Q: Which surface of the target does this antibody Fv cover?

A: It covers a largely helical face of a PqqD family protein from Bacteroidales, along with neighbouring loops. The structures and binding effects described here all come from computation, not measurement.

Q: Here is the target: MKIKEGYKIRNIAGEHVIVSIGTLNVNLTKVVSLNPSSVWLWEQLSGTEFDAGRVADLLTEHYEVERPTALADAETWIAQLRKAELIEE

And here is the starting Fv: VH: QVQLVQSGAEVKKPGASVKVSCKGSGYDFSVFWIHWVRQAPGQRLEWIGEIHLKSGVTKYNQKFKGRVTLTVDISASTAYMELSSLRSEDTAVYYCARGEGILPPPDLDIWGQGTLVTVSS VL: DVVMTQSPLSLPVTPGEPASISCRSSQSLDDSKIPSTLNWYLQKPGQSPQLLIYGISNRASGVPDRFSGSGSGTDFTLKISRVEAEDVGVYYCMQGRNRRLTFGQGTKVEIK

Predicted complex (target, then binder):
Amino acid sequence: MKIKEGYKIRNIAGEHVIVSIGTLNVNLTKVVSLNPSSVWLWEQLSGTEFDAGRVADLLTEHYEVERPTALADAETWIAQLRKAELIEE
Amino acid sequence: QVQLVQSGAEVKKPGASVKVSCKGSGYDFSVFWIHWVRQAPGQRLEWIGEIHLKSGVTKYNQKFKGRVTLTVDISASTAYMELSSLRSEDTAVYYCARGEGILPPPDLDIWGQGTLVTVSS
Amino acid sequence: DVVMTQSPLSLPVTPGEPASISCRSSQSLDDSKIPSTLNWYLQKPGQSPQLLIYGISNRASGVPDRFSGSGSGTDFTLKISRVEAEDVGVYYCMQGRNRRLTFGQGTKVEIK
């Protein structure tokens, strides 16, 4: 899977939001809760092909977390992005 | 609307077990964590553990490890907490809560109404 | 376990006046390698806890801007710029270092 093209994370008034950049106007159509880990994952994975395993590898390499927890969190993160229609399968 | 609905109050004798249910609705129950937290009368909130509903991955507070078991029935959108070898100090309101977000640890954003468990001789 | 210590434990306030609640952790929550968060919850009388502040300073959805969170290291603060009658209840801080959640003792805020 990959993150859909034409979306960026922006910091607007201290909040991280996802905006469309591929339309005629800047469009705040995708509101996803973005904590620092979620922003960091987006920055690592945008423009790449990945699966839940790759997300878990990044989490275990960057943080002190056990892999089963990281994989569960990866599935949650992917599910949130799918719900927001930000994932290309 | 997103909700967590818990089973009703229970009265138990010391040495018994209790199983509290937590039914989710209004969202994809299977892809989140459910946390269990208790509050004894006049005491602080105390975290019991968490379960990832799709994978079954669990993490327990060491204080309860060996007495608590977290399980899930995905088809029923229901999480369960079973606490065994009950003692009078286990008298508390038991809450389930949805964990949202990833690392850092998830925020407990949706809470059940609580289940009073009374342990008395 | 990271021990969370709140001060004061009881906070009688006059409506319209500010209030401040302190939360101190037994070890630093600042670590780029171990994800942590500091959250504040409000438990109104007879209700379940509700999320008020997450990630030290972010207001949860629907939380009035009179609530603000701050802090770093081991010292954290919740401020209410002007207390209202609906703000009564018990306030808890929570930390989640290594997904081991611990709560403070609670601070009971009541109108005097």

With each chain numbered sequentially, what sits where?

A: In CDR-H3, VH Ile102 and Leu103 lie against a patch that includes target Ser37, Leu59 and Trp77. CDR-H1 and CDR-H2 follow the target helix bearing Ala72 and Asp73, while CDR-L1 meets the target loop around Glu64.

Q: The first trial is VL Arg99→Lys in CDR-L3. The arginine rests against target Thr69 and forms a salt bridge with Asp73. Where does the variant stand?

A: Behind the start in predicted binding. The lysine cannot be placed reliably, so the cause is unclear, but keeping the positive charge appears insufficient.

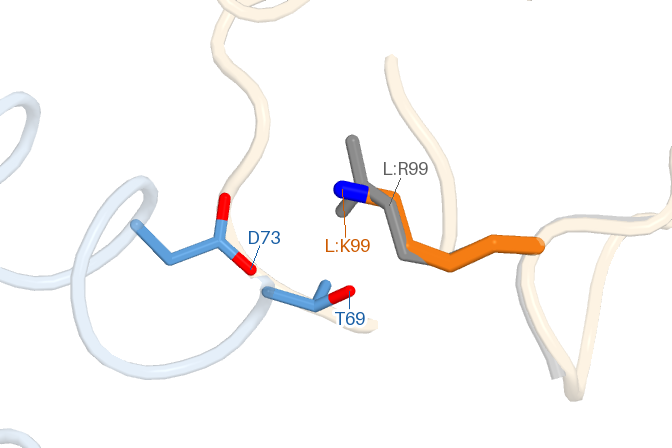
VL Arg99→Lys is overlaid on the earlier pose near target Thr69 and Asp73, with the old side chain gray, the new one orange and target residues blue. Throughout, dashed lines are the polar contacts of just the one model drawn; the discussion ignores those that don't recur across predictions.

Q: VL Lys33, in CDR-L1, shares a backbone-to-backbone hydrogen bond with target Glu64. What happens to affinity with Lys33→Tyr?

A: Predicted affinity falls. The tyrosine's position is uncertain, and since a backbone bond does not require lysine, the contacts leave the loss unexplained.

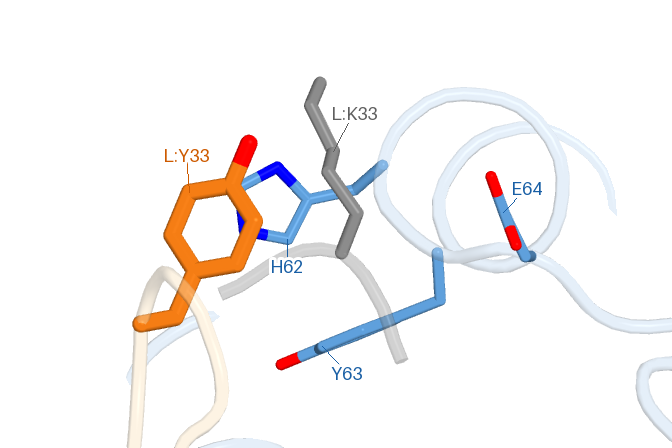
VL Lys33→Tyr is overlaid on the earlier pose beside target His62, Tyr63 and Glu64.

Q: VH Val57, in CDR-H2, leans on target Pro68. What do you predict for Val57→Met?

A: Probably weaker engagement, so the start remains the current lead. There is no dependable placement for the methionine, though a long, flexible chain may suit this contact less than compact valine does.

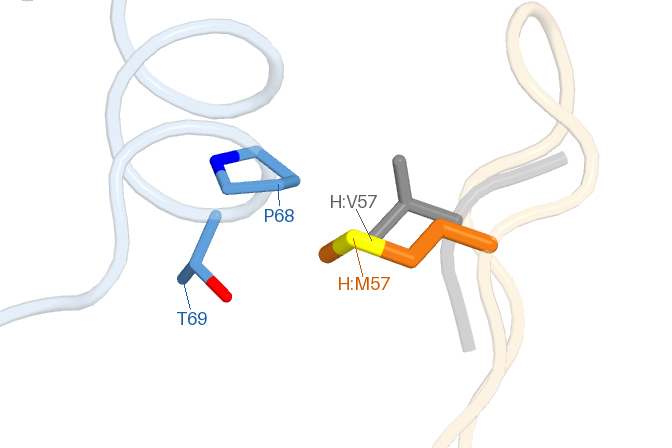
VH Val57→Met is shown with target Pro68 and Thr69.

Q: In the same loop, VH His52 touches target Ala72 and hydrogen-bonds to its backbone and to Thr76. What does His52→Phe do to the interaction?

A: It tightens the modelled interaction, and this variant becomes the current lead. Phenylalanine gives up those hydrogen bonds and lies against target Ala72 and Glu75. Elsewhere, VH Glu100 gains a hydrogen bond to target Gln80, and VH Ile102 reaches target Leu59. This stretch of helix seems to favor a nonpolar ring, which is cheaper to remove from water than histidine.

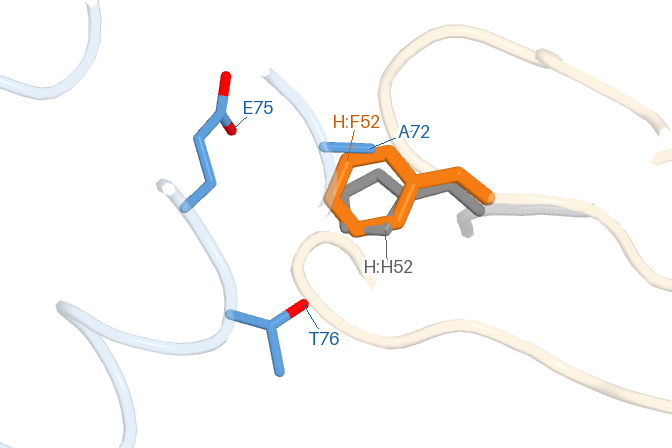
VH His52→Phe is shown with target Ala72, Glu75 and Thr76.

Q: Nearby, VH Lys54 runs alongside target Glu75 and forms a salt bridge with it. What happens to binding with Lys54→Met?

A: Binding is predicted to deteriorate. Methionine only grazes Glu75, and VH Ile102 loses contact with target Ser38. The missing charge is the likely cause, since methionine has similar length but cannot form the salt bridge.

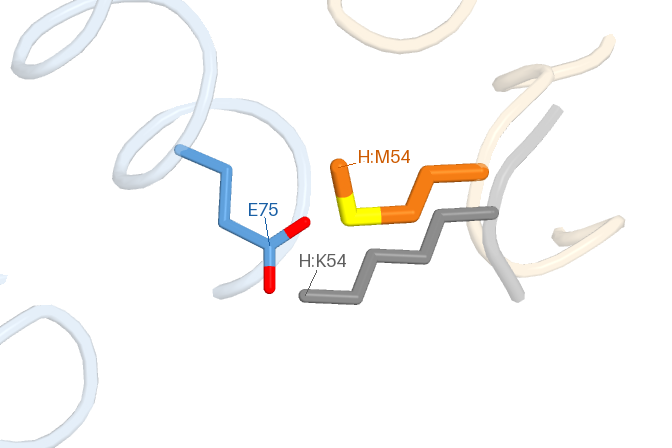
VH Lys54→Met is shown with target Glu75.

Q: VL Tyr54, a framework residue, hydrogen-bonds to target Ser33. How would Tyr54→Leu change the interaction?

A: By prediction, it likely wouldn't, and the tyrosine stays. Leucine finds no lasting contact, and VH Ile102 again leaves target Ser38. Neither lost contact seems essential in this design.

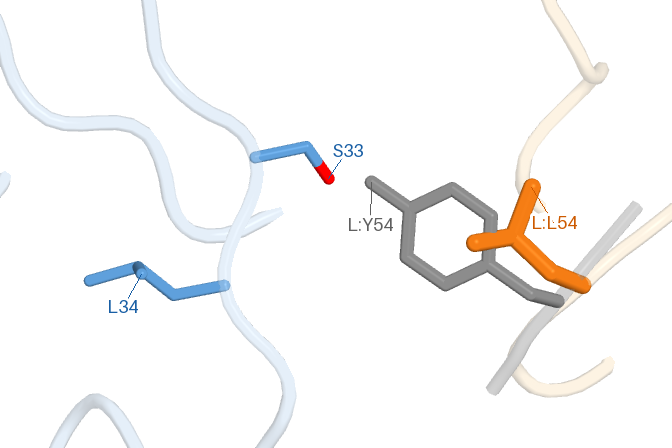
VL Tyr54→Leu is shown with target Ser33 and Leu34.

Q: In the current lead, VL Lys33 rests against target Glu64 as well as bonding to its backbone. Where does Lys33→Phe stand?

A: Behind the current lead in computed binding. The backbone now bonds to target Tyr63 instead, VL Ile34 loses target Glu64, and VH Ile102 loses target Ser38. Both aromatic replacements fare worse, suggesting that a ring unsettles this loop or that a positive charge helps near the glutamate.

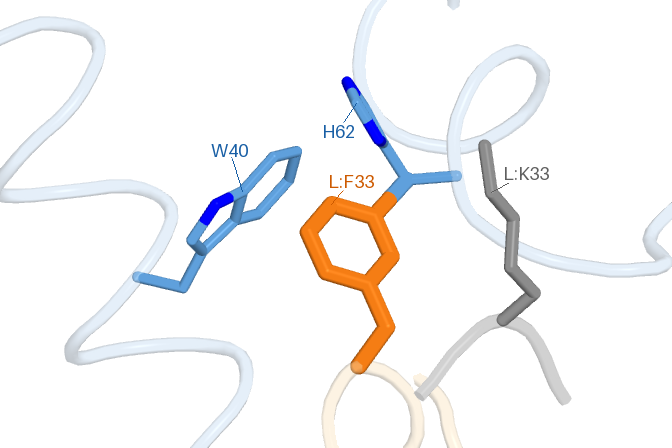
VL Lys33→Phe is shown with target Trp40 and His62, with the earlier binder overlaid on the new pose.

Q: VH Phe52 covers target Ala72 and Glu75. What happens to affinity with Phe52→Gly?

A: Predicted affinity falls sharply. The resulting geometry is uncertain, but glycine removes the whole side chain and may loosen CDR-H2. With phenylalanine also ahead of histidine, the position appears to want nonpolar bulk.

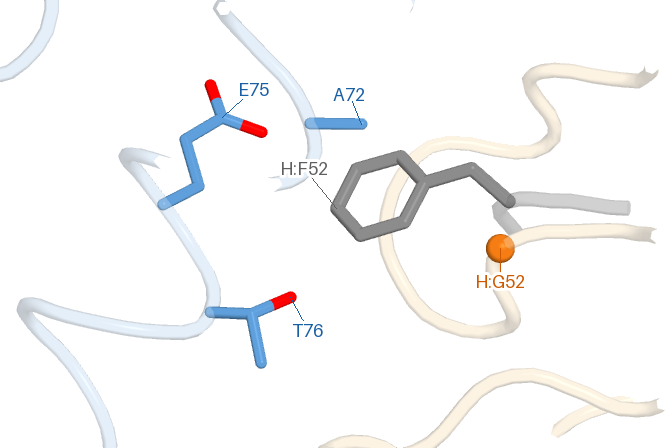
VH Phe52→Gly is shown with target Ala72, Glu75 and Thr76.

Q: VH Glu100, in CDR-H3, hydrogen-bonds to target Gln80. What is the consequence of Glu100→Thr for engagement?

A: Stronger engagement is expected, and the change joins VH Phe52 in the current lead. Threonine only brushes target Thr76 and Gln80, so direct contacts do not explain the gain. Removing a negative charge near a helix that carries acidic residues might help.

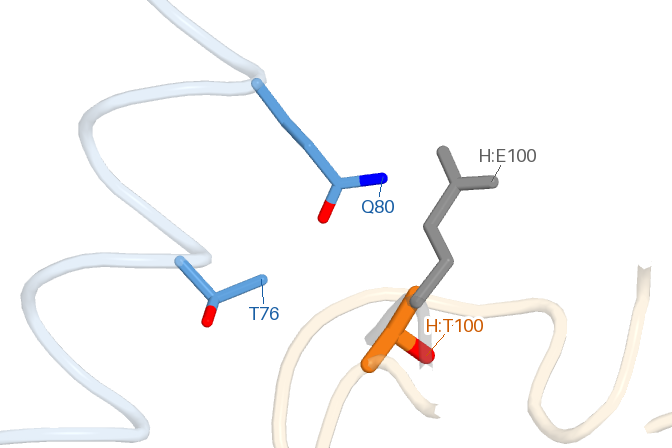
VH Glu100→Thr is shown with target Thr76 and Gln80.

Q: VL Asn58, in CDR-L2, skims target Gly14, Glu15 and His16. What does Asn58→Gly do?

A: Nothing notable; the predicted interaction holds, and the change is not kept. Glycine makes no stable contact, while VH Thr100 settles against target Gln80. The asparagine's light touch apparently contributes little.

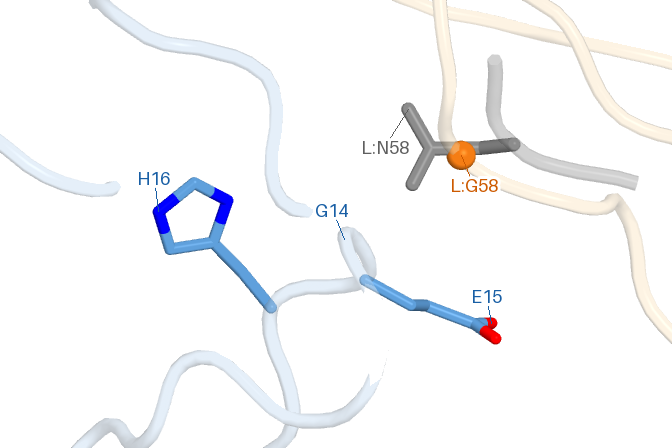
VL Asn58→Gly is shown with target Gly14, Glu15 and His16.

Q: VH Leu103, in CDR-H3, now nestles against target Ser37, Leu59 and Asp73. What happens when the binder carries Leu103→Pro?

A: Modelled binding stays about level, and leucine is retained. Proline loses Leu59 but still touches Asp73, and its backbone hydrogen-bonds to Ser37. That bond, or a stiffer loop, may offset the lost hydrophobic contact.

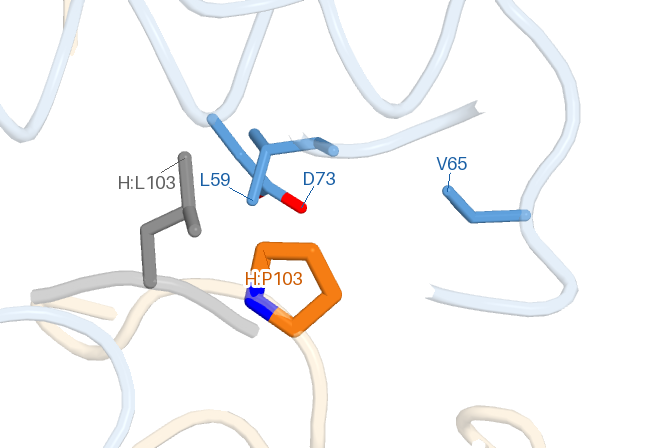
VH Leu103→Pro is shown with target Leu59, Val65 and Asp73, with the earlier binder overlaid on the new pose.

Q: VL Arg99 still touches target Thr69 and pairs with Asp73. How would Arg99→Leu change the interaction?

A: Its predicted strength would hardly change, so arginine stays. Leucine has no salt bridge and scarcely reaches Thr69, while VL Thr37 gains contact with target Pro36. The bridge thus looks dispensable here. Lysine fared worse, but in an earlier design, and the contacts do not explain the difference.

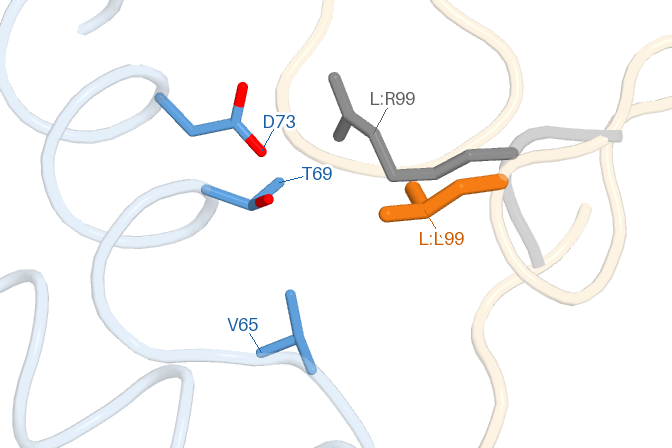
VL Arg99→Leu is shown with target Val65, Thr69 and Asp73.

Q: VH Asp107, in CDR-H3, has no persistent contact with the target. Where does Asp107→Glu stand?

A: Ahead in predicted binding, so it becomes the current lead. Glutamate hydrogen-bonds to target Ser33 and Asn35. In addition, VH Phe32 meets target Ala79, and VH Thr100 meets target Gln80. The extra methylene probably lets the same charged group reach partners that aspartate could not.

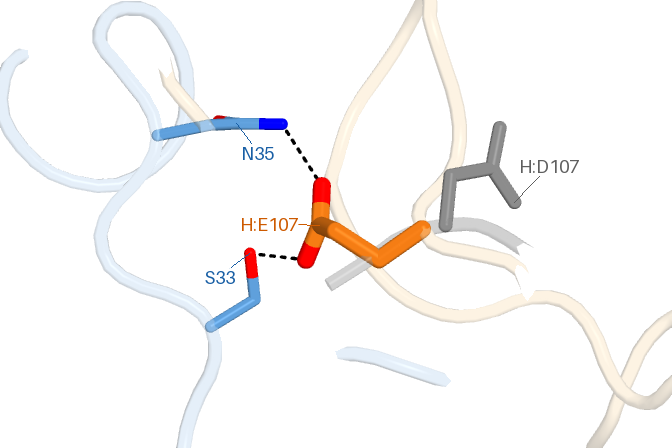
VH Asp107→Glu is shown with target Ser33 and Asn35.

Q: VL Ser32, in CDR-L1, makes only glancing contact with target His62 and Tyr63. What happens to affinity with Ser32→Ile?

A: Computed affinity holds steady, and serine stays. Isoleucine merely grazes Tyr63, so its added hydrophobic surface probably has little to bury itself against.

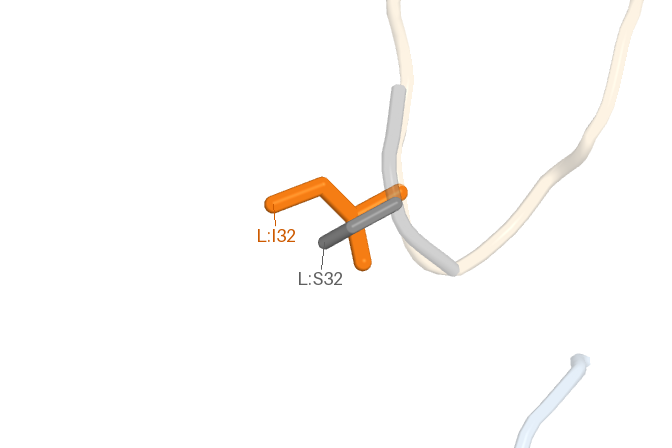
VL Ser32→Ile is shown, with no target residue near enough to draw.

Q: In the current lead, VL Asn58 hydrogen-bonds to the backbone of target His16. What do you predict for Asn58→Arg?

A: Weaker engagement is predicted. Arginine hydrogen-bonds to target His16 and the backbone of Leu34, but VL Tyr54 loses its own bond to that backbone. VH Phe32 and Thr100 also part from target Ala79 and Gln80. Since glycine was tolerated earlier, the trouble may be a long side chain that displaces a neighbour and shifts the Fv.

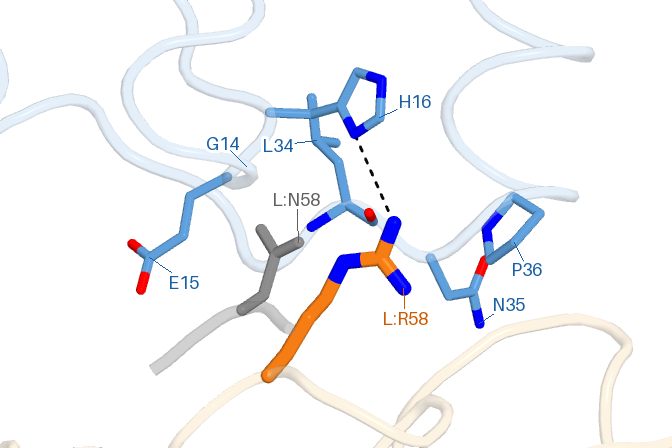
VL Asn58→Arg is shown with target Gly14, Glu15, His16, Leu34, Asn35 and Pro36.

Q: Which design comes out best overall?

A: The one carrying VH His52→Phe/Glu100→Thr/Asp107→Glu, with VL unchanged. It is predicted to bind far better than the start, and its interface is modelled with confidence.

Its sequence is: VH: QVQLVQSGAEVKKPGASVKVSCKGSGYDFSVFWIHWVRQAPGQRLEWIGEIFLKSGVTKYNQKFKGRVTLTVDISASTAYMELSSLRSEDTAVYYCARGTGILPPPELDIWGQGTLVTVSS VL: DVVMTQSPLSLPVTPGEPASISCRSSQSLDDSKIPSTLNWYLQKPGQSPQLLIYGISNRASGVPDRFSGSGSGTDFTLKISRVEAEDVGVYYCMQGRNRRLTFGQGTKVEIK

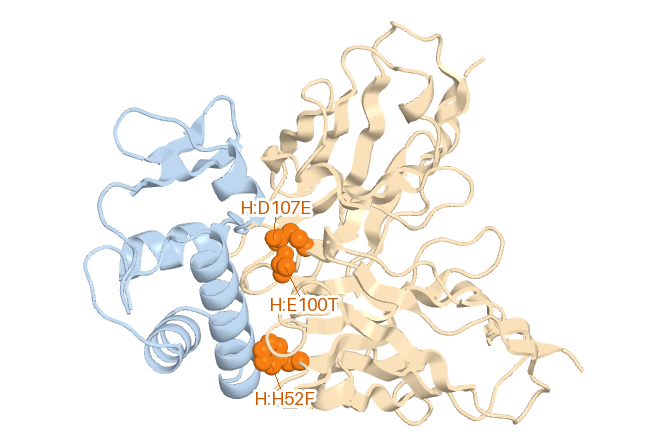
The whole final complex is shown with the target pale blue, the binder pale orange and the side chains that differ from the start as orange spheres.

Q: What does this target want from a binder?

A: Along the target helix from Pro68 to Gln80, the predictions favor a nonpolar ring at VH 52, a positive charge at VH 54 facing target Glu75, compact valine at VH 57, and small, neutral threonine over glutamate at VH 100. At VH 107 they favor a hydrogen-bonding side chain long enough to reach target Ser33 and Asn35, and at VL 33 they favor lysine beside target Glu64.

VH Ile102 sits among target Leu41, Leu59 and Trp77, and VH Trp33 hydrogen-bonds to target Asp73. Both look central, though neither was varied. There is some latitude at VH 103 and at VL 32, 54, 58 and 99, each of which tolerates a replacement without predicted gain.

The predictions argue against glycine at VH 52 above all, and also against methionine at VH 54 or 57, aromatic rings at VL 33, arginine at VL 58 and, at least in the starting design, lysine at VL 99.